# Nanobody variants against S-adenosylmethionine decarboxylase proenzyme

The target is S-adenosylmethionine decarboxylase proenzyme from Rhodobacterales: MTLNTAAPHHHTNGLHLLIDLYNGSHLDDTARIEAAFHAIVEACGATLIRCHTHRFAPHGVTGVALLAESHISAHTWPEQGFAAFDVFMCGNTNPHAAIDVIKTYFESDDITVREVPRGR

The starting nanobody, numbered sequentially along its chain: QVQLQESGGGLVQAGGSLRLSCAASGYSISNFIMGWYRQAPGKEREFVAAITELDIPFYADSVKGRFTISRDNAKNTVYLQMNSLKPEDTAVYYCAALDVESSSGTRYWGQGTQVTVSS

Computed backbone of the complex, before any changes:
Amino acid sequence: MTLNTAAPHHHTNGLHLLIDLYNGSHLDDTARIEAAFHAIVEACGATLIRCHTHRFAPHGVTGVALLAESHISAHTWPEQGFAAFDVFMCGNTNPHAAIDVIKTYFESDDITVREVPRGR
Amino acid sequence: QVQLQESGGGLVQAGGSLRLSCAASGYSISNFIMGWYRQAPGKEREFVAAITELDIPFYADSVKGRFTISRDNAKNTVYLQMNSLKPEDTAVYYCAALDVESSSGTRYWGQGTQVTVSS
């Protein structure tokens, strides 16, 4: 057993956070969702290459942020107050910082997070 | 296009304090995420702190509890209060601005201000 290694024998390529937000506000606001992507990128120490959102009729927004460190995505159901986020990041980043950004931008503490290490 | 001018850097003893300012011109910073980054000799530039357009601050773990970021939109200025300074805080500090309405994440940078913490 190794208590402290610079190169763990289980190497992962990144951490994927699956984030479900309930009772959220502003979930149909594309400008707010894009601003949240920028804030997540800054808080997590990532690098944004480009983001895009698409608004559906009659409800909902889907969006992605392409990062040097992988990606962020969101899909919203404003009529239900529900949003699903993916925060997948590699490198020297802190993906958990996204959680408080999401709570603040969408005005809810009702959030569920699952963490999935990616890679072997 | 926003132009950024840092000030407030200098030489300070370990345990001391400095306050950095970053004055913006060209655009109002009210729709920008404003941040501070630093670069020590021989190291890559690293994140220090940011404050969002909703006034939500974020900090690197190495500075939490010692540094405070704030913004004054009326003066178009962002600040970094640095307390309990350590020699490892020695770096050139850069102000950065990110337009939250941009799809490409273009960041505008200041020229930097030197902070030197002596032991």

All structures and changes in binding described here are computer predictions, and none is a laboratory measurement.

1. What does I56L do in the binder's CDR2 loop? By the model, it makes binding far more likely. Isoleucine rests against T104 and Y105 on a target helix, whereas leucine keeps T104 and trades Y105 for V101. The side chains are equal in size, so leucine's shape probably suits this nonpolar patch better. This variant becomes the parent, the best design so far and the basis for further mutations.

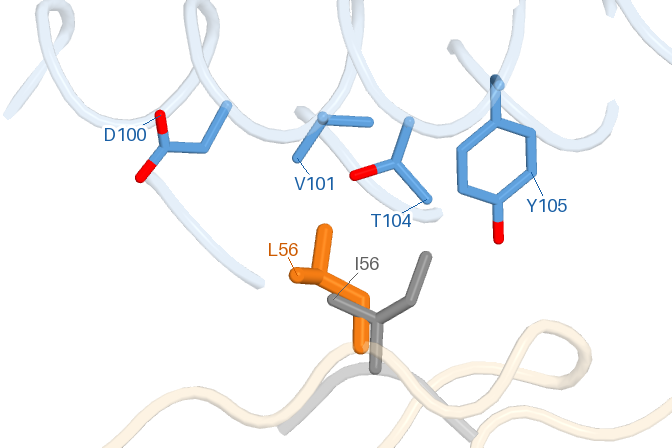
I56L, with the old side chain in gray, the new one in orange, and target residues D100, V101, T104 and Y105 in blue. Each close-up shows one of several predicted models, with close polar atoms joined by dashes; some don't hold up in repeat predictions, and the text doesn't count them.

2. How does G105Y, in CDR3, compare with that parent? The model rates it less likely to bind. Glycine only grazes target H38 and L48, while tyrosine lies against both and reaches R50. However, binder V100 loses its packing and backbone hydrogen bond with H38, and binder S103 loses its backbone pairing with target C51. The added contacts seem to come at the expense of the loop's fit.

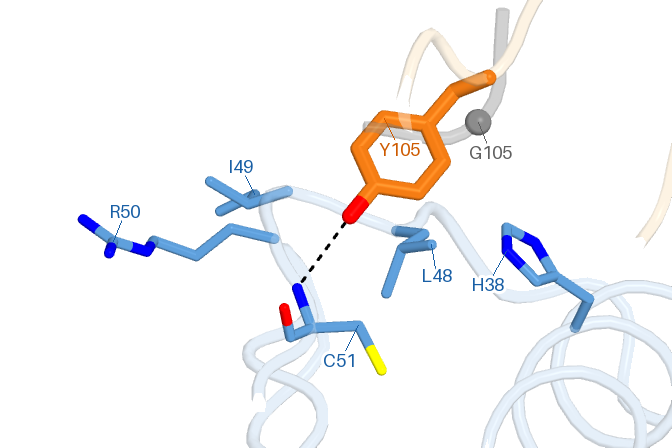
G105Y beside target H38, L48, I49, R50 and C51.

3. What about G105W at the same position? Predicted binding is again less likely. Tryptophan presses on target H38 and L48, but the backbone hydrogen bonds from binder V100 to target H38 and binder S103 to target C51 disappear. Both aromatic variants suggest that the loop relies on glycine's small size or flexibility, and the parent keeps it.

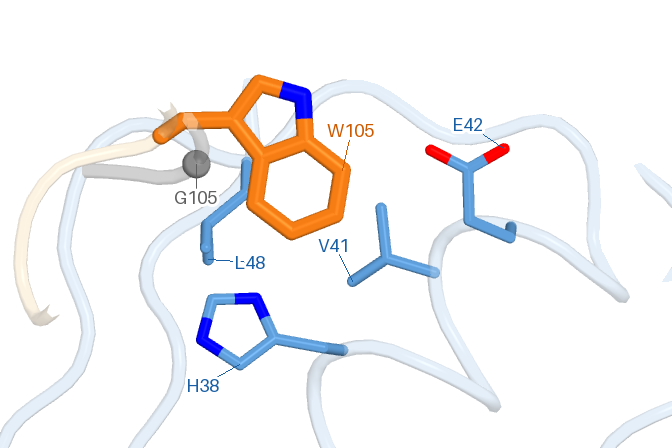
G105W with target H38, V41, E42 and L48.

4. What follows from I33S in CDR1? This variant is far less likely to bind, according to the model. Isoleucine covers H38, A39 and E42 along a target helix. With serine, the nanobody cannot be placed reliably, so its contacts are unknown. A small polar side chain plausibly fails to replace that hydrophobic cover.

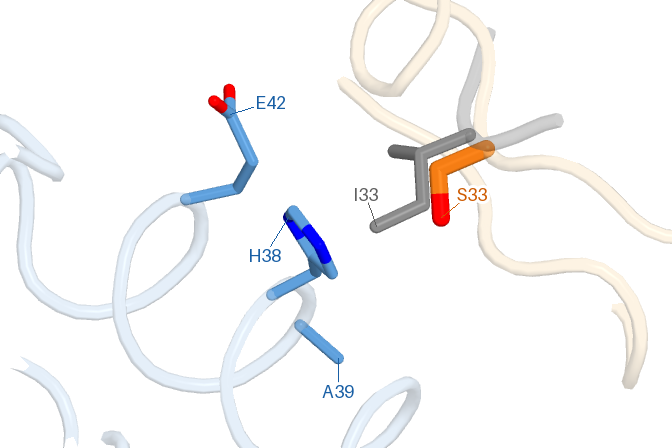
I33S laid onto the parent's pose, with target H38, A39 and E42.

5. How does T52A in CDR2 fare? The modelled chance of binding falls sharply. Threonine both touches and hydrogen-bonds to target Y105, and the alanine variant has no trustworthy predicted arrangement on the target. Alanine removes a hydroxyl and some bulk together, so either loss could be responsible.

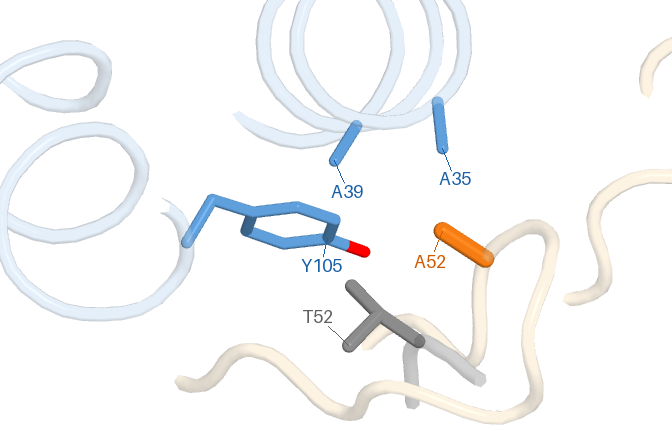
T52A near target A35, A39 and Y105.

6. What happens with L56V in CDR2? Binding becomes far less likely in the model. Leucine spans target V101 and T104, but valine retains only T104. Being a carbon shorter, it apparently cannot fill the patch.

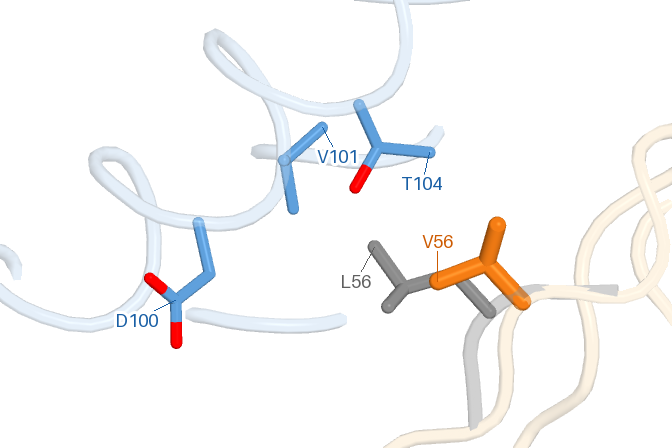
L56V facing target D100, V101 and T104.

7. What is the effect of P57A, one position along? The model finds this variant more likely to bind, and it becomes the parent. Neither proline nor alanine has a lasting contact with the target, so contacts do not explain the gain. Removing proline's backbone constraint may let CDR2 settle more comfortably.

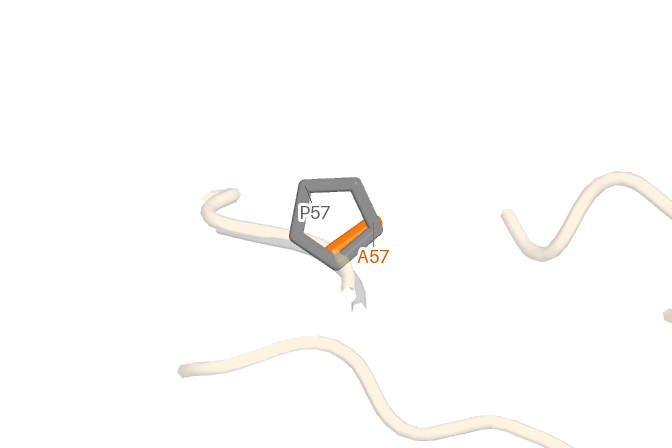
P57A, with no target residue close enough to be drawn.

8. With A57 in place, how does the reversal L56I turn out? It is far less likely to bind, by the model. Isoleucine returns to target T104 and Y105 and gives up V101, while binder L54 loses contact with target R32. Isoleucine and valine both branch next to the backbone and both miss V101, which suggests that leucine's more distant branch supplies the reach. L56 stays.

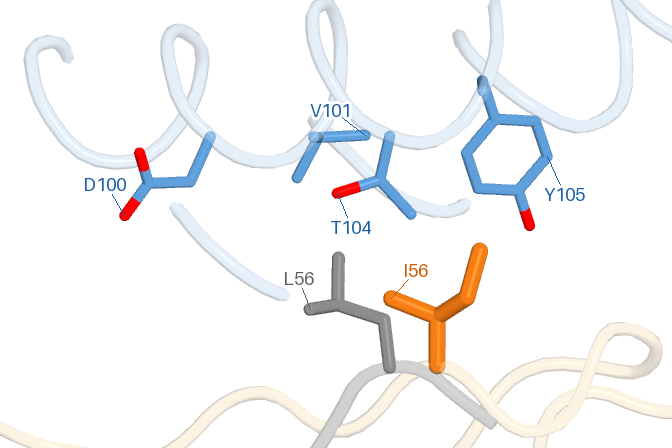
L56I alongside target D100, V101, T104 and Y105.

9. What comes of reversing a CDR3 charge with E101R? The predicted likelihood of binding rises, making this variant the new parent. Neither side chain steadily engages the target, although binder L98 gains packing against target H38. The benefit may be indirect, through the loop's shape or its overall charge.

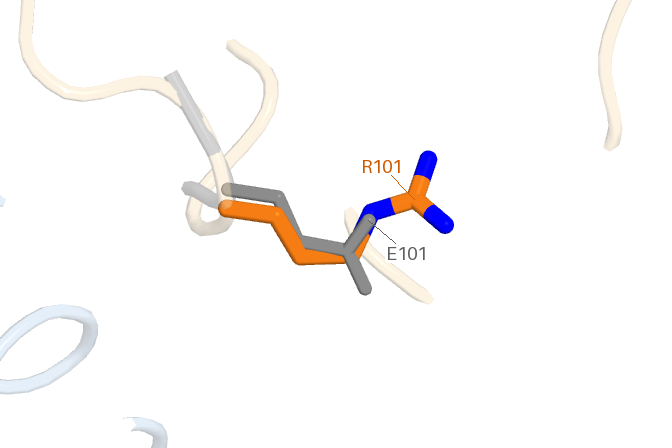
E101R, with no target residue near enough to show.

10. How does R107K in CDR3 compare? The model considers it about as likely to bind, so the parent keeps arginine. Either residue forms a salt bridge with target E42, suggesting that the positive charge matters more than the group carrying it.

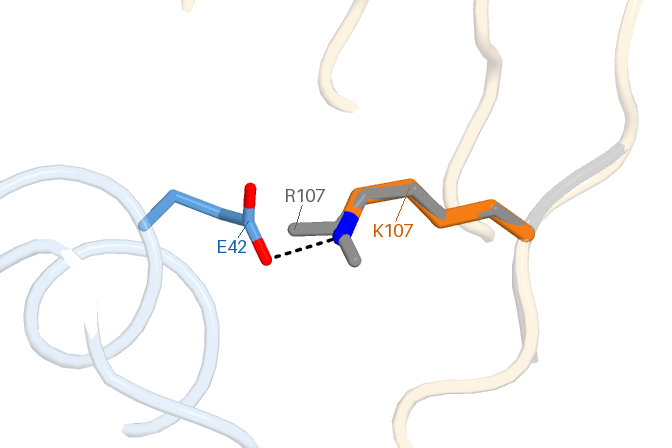
R107K and target E42.

11. What does L54F do in CDR2? It leaves the nanobody less likely to bind in the prediction. Phenylalanine meets target R32 and Y105, as leucine does. Elsewhere, binder T52 loses its hydrogen bond to target Y105, and binder L98 comes away from target H38. The larger ring may shift how the nanobody sits.

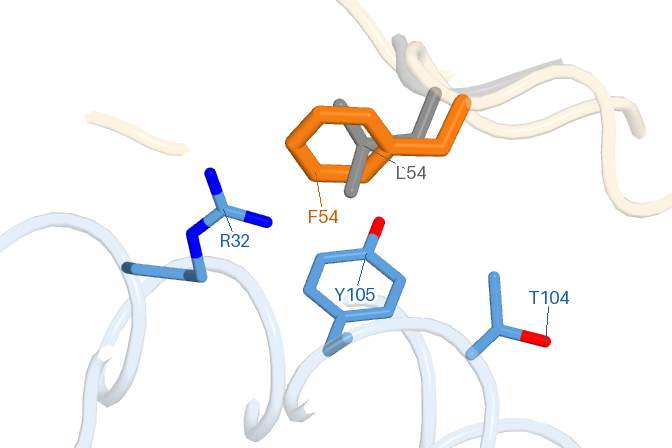
L54F with target R32, T104 and Y105.

12. What about A50Y, also in CDR2? By the model, binding is far less likely. Alanine only brushes target E42, whereas tyrosine lies against it and adds a hydrogen bond. These contacts do not account for the decline. One possibility is crowding around E42, which binder Y37 and R107 already engage.

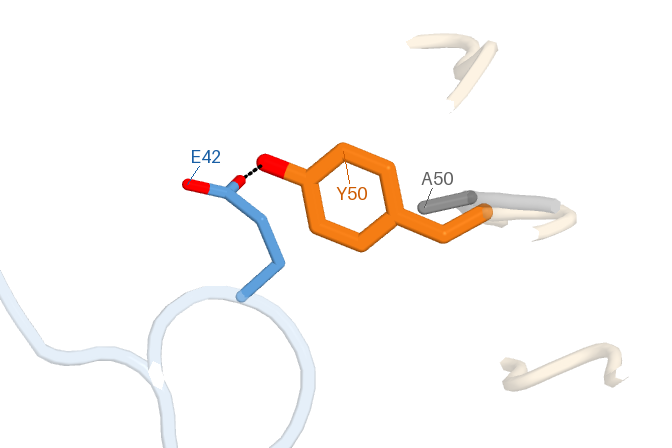
A50Y next to target E42.

13. How does S104E in CDR3 fare? The computed prospect of binding is essentially unchanged, and serine stays. Serine skims target H38, L48 and I49, while glutamate skims L48, I49 and R50. Binder L98 also loses its packing on target H38. No salt bridge to R50 appears, so the added charge seems to contribute little.

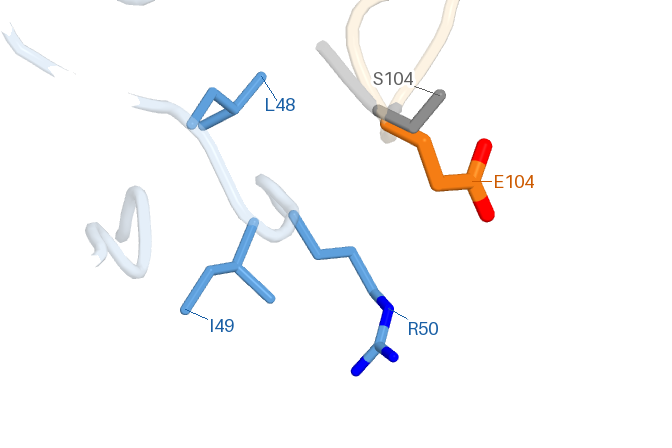
S104E near target L48, I49 and R50.

14. What happens with T52V in CDR2? The model judges it far less likely to bind. The parent's threonine hydrogen-bonds to target Y105, and the valine variant yields no dependable placement. Valine has nearly the same shape, with a methyl in place of the hydroxyl. Together with T52A, this points to the hydroxyl as the important feature.

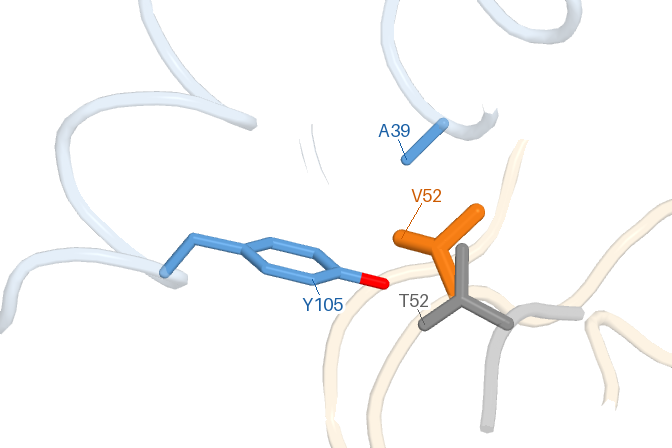
T52V beside target A39 and Y105.

15. What is the effect of V100W in CDR3? This variant is predicted to be less likely to bind. Valine sits against target A35 and H38. Tryptophan keeps both, reaches target A31 and makes a backbone hydrogen bond to H38. The contacts leave the result unexplained, though the large ring may be awkward to accommodate.

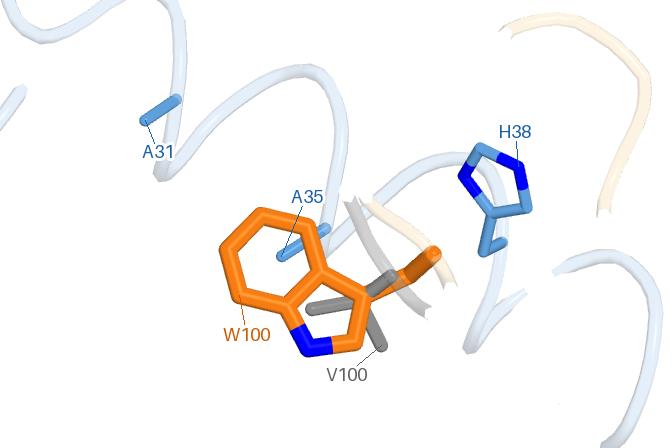
V100W with target A31, A35 and H38.

16. How does S103D in CDR3 turn out? Binding is about equally likely by the model, so the parent is retained. Serine hydrogen-bonds to R50 on a target strand, while aspartate simply rests against it. Both keep the backbone-to-backbone hydrogen bond with target C51, which may be why the exchange is tolerated.

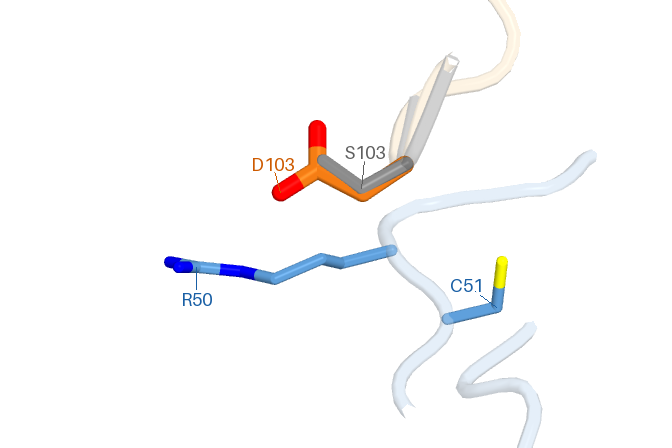
S103D alongside target R50 and C51.

The best design overall carries I56L + P57A + E101R. Its interface is predicted with confidence, and the model finds it far more likely to bind than the starting nanobody.

Its sequence is: QVQLQESGGGLVQAGGSLRLSCAASGYSISNFIMGWYRQAPGKEREFVAAITELDLAFYADSVKGRFTISRDNAKNTVYLQMNSLKPEDTAVYYCAALDVRSSSGTRYWGQGTQVTVSS

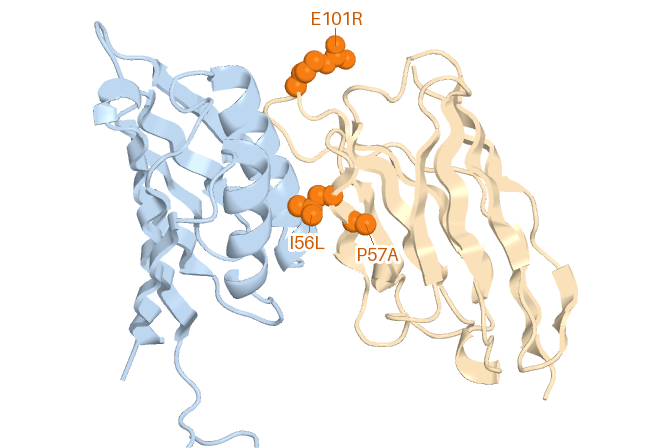
The whole final complex, with the target in pale blue, the binder in pale orange and the side chains changed by I56L + P57A + E101R as orange spheres.

Against this target, the predictions favor well-fitted nonpolar side chains on its helices. Binder I33, L98 and V100 cover the patch formed by target A35, H38 and A39. In CDR2, L54 meets target R32 and Y105, F58 meets target A43 and V101, and position 56 does best with leucine, which spans target V101 and T104.

The favored polar contacts are hydrogen bonds from binder T52 and E53 to target Y105, and a hydrogen bond from framework Y37 to target E42. That glutamate also pairs with a positive charge at binder position 107, where arginine or lysine serves. The backbones of binder S102 and S103 hold CDR3 against target H38 and C51, respectively. Away from direct contact, the model prefers alanine to proline at binder position 57 and arginine to glutamate at 101, while acidic side chains at 103 or 104 bring no clear gain.

In the binder, the predictions argue against serine at 33, losing the hydroxyl at 52, isoleucine or valine at 56, and the aromatic replacements tried at 50, 54, 100 and 105. They favor side chains that fit while preserving the surrounding hydrogen bonds over larger ones that merely touch more of the target.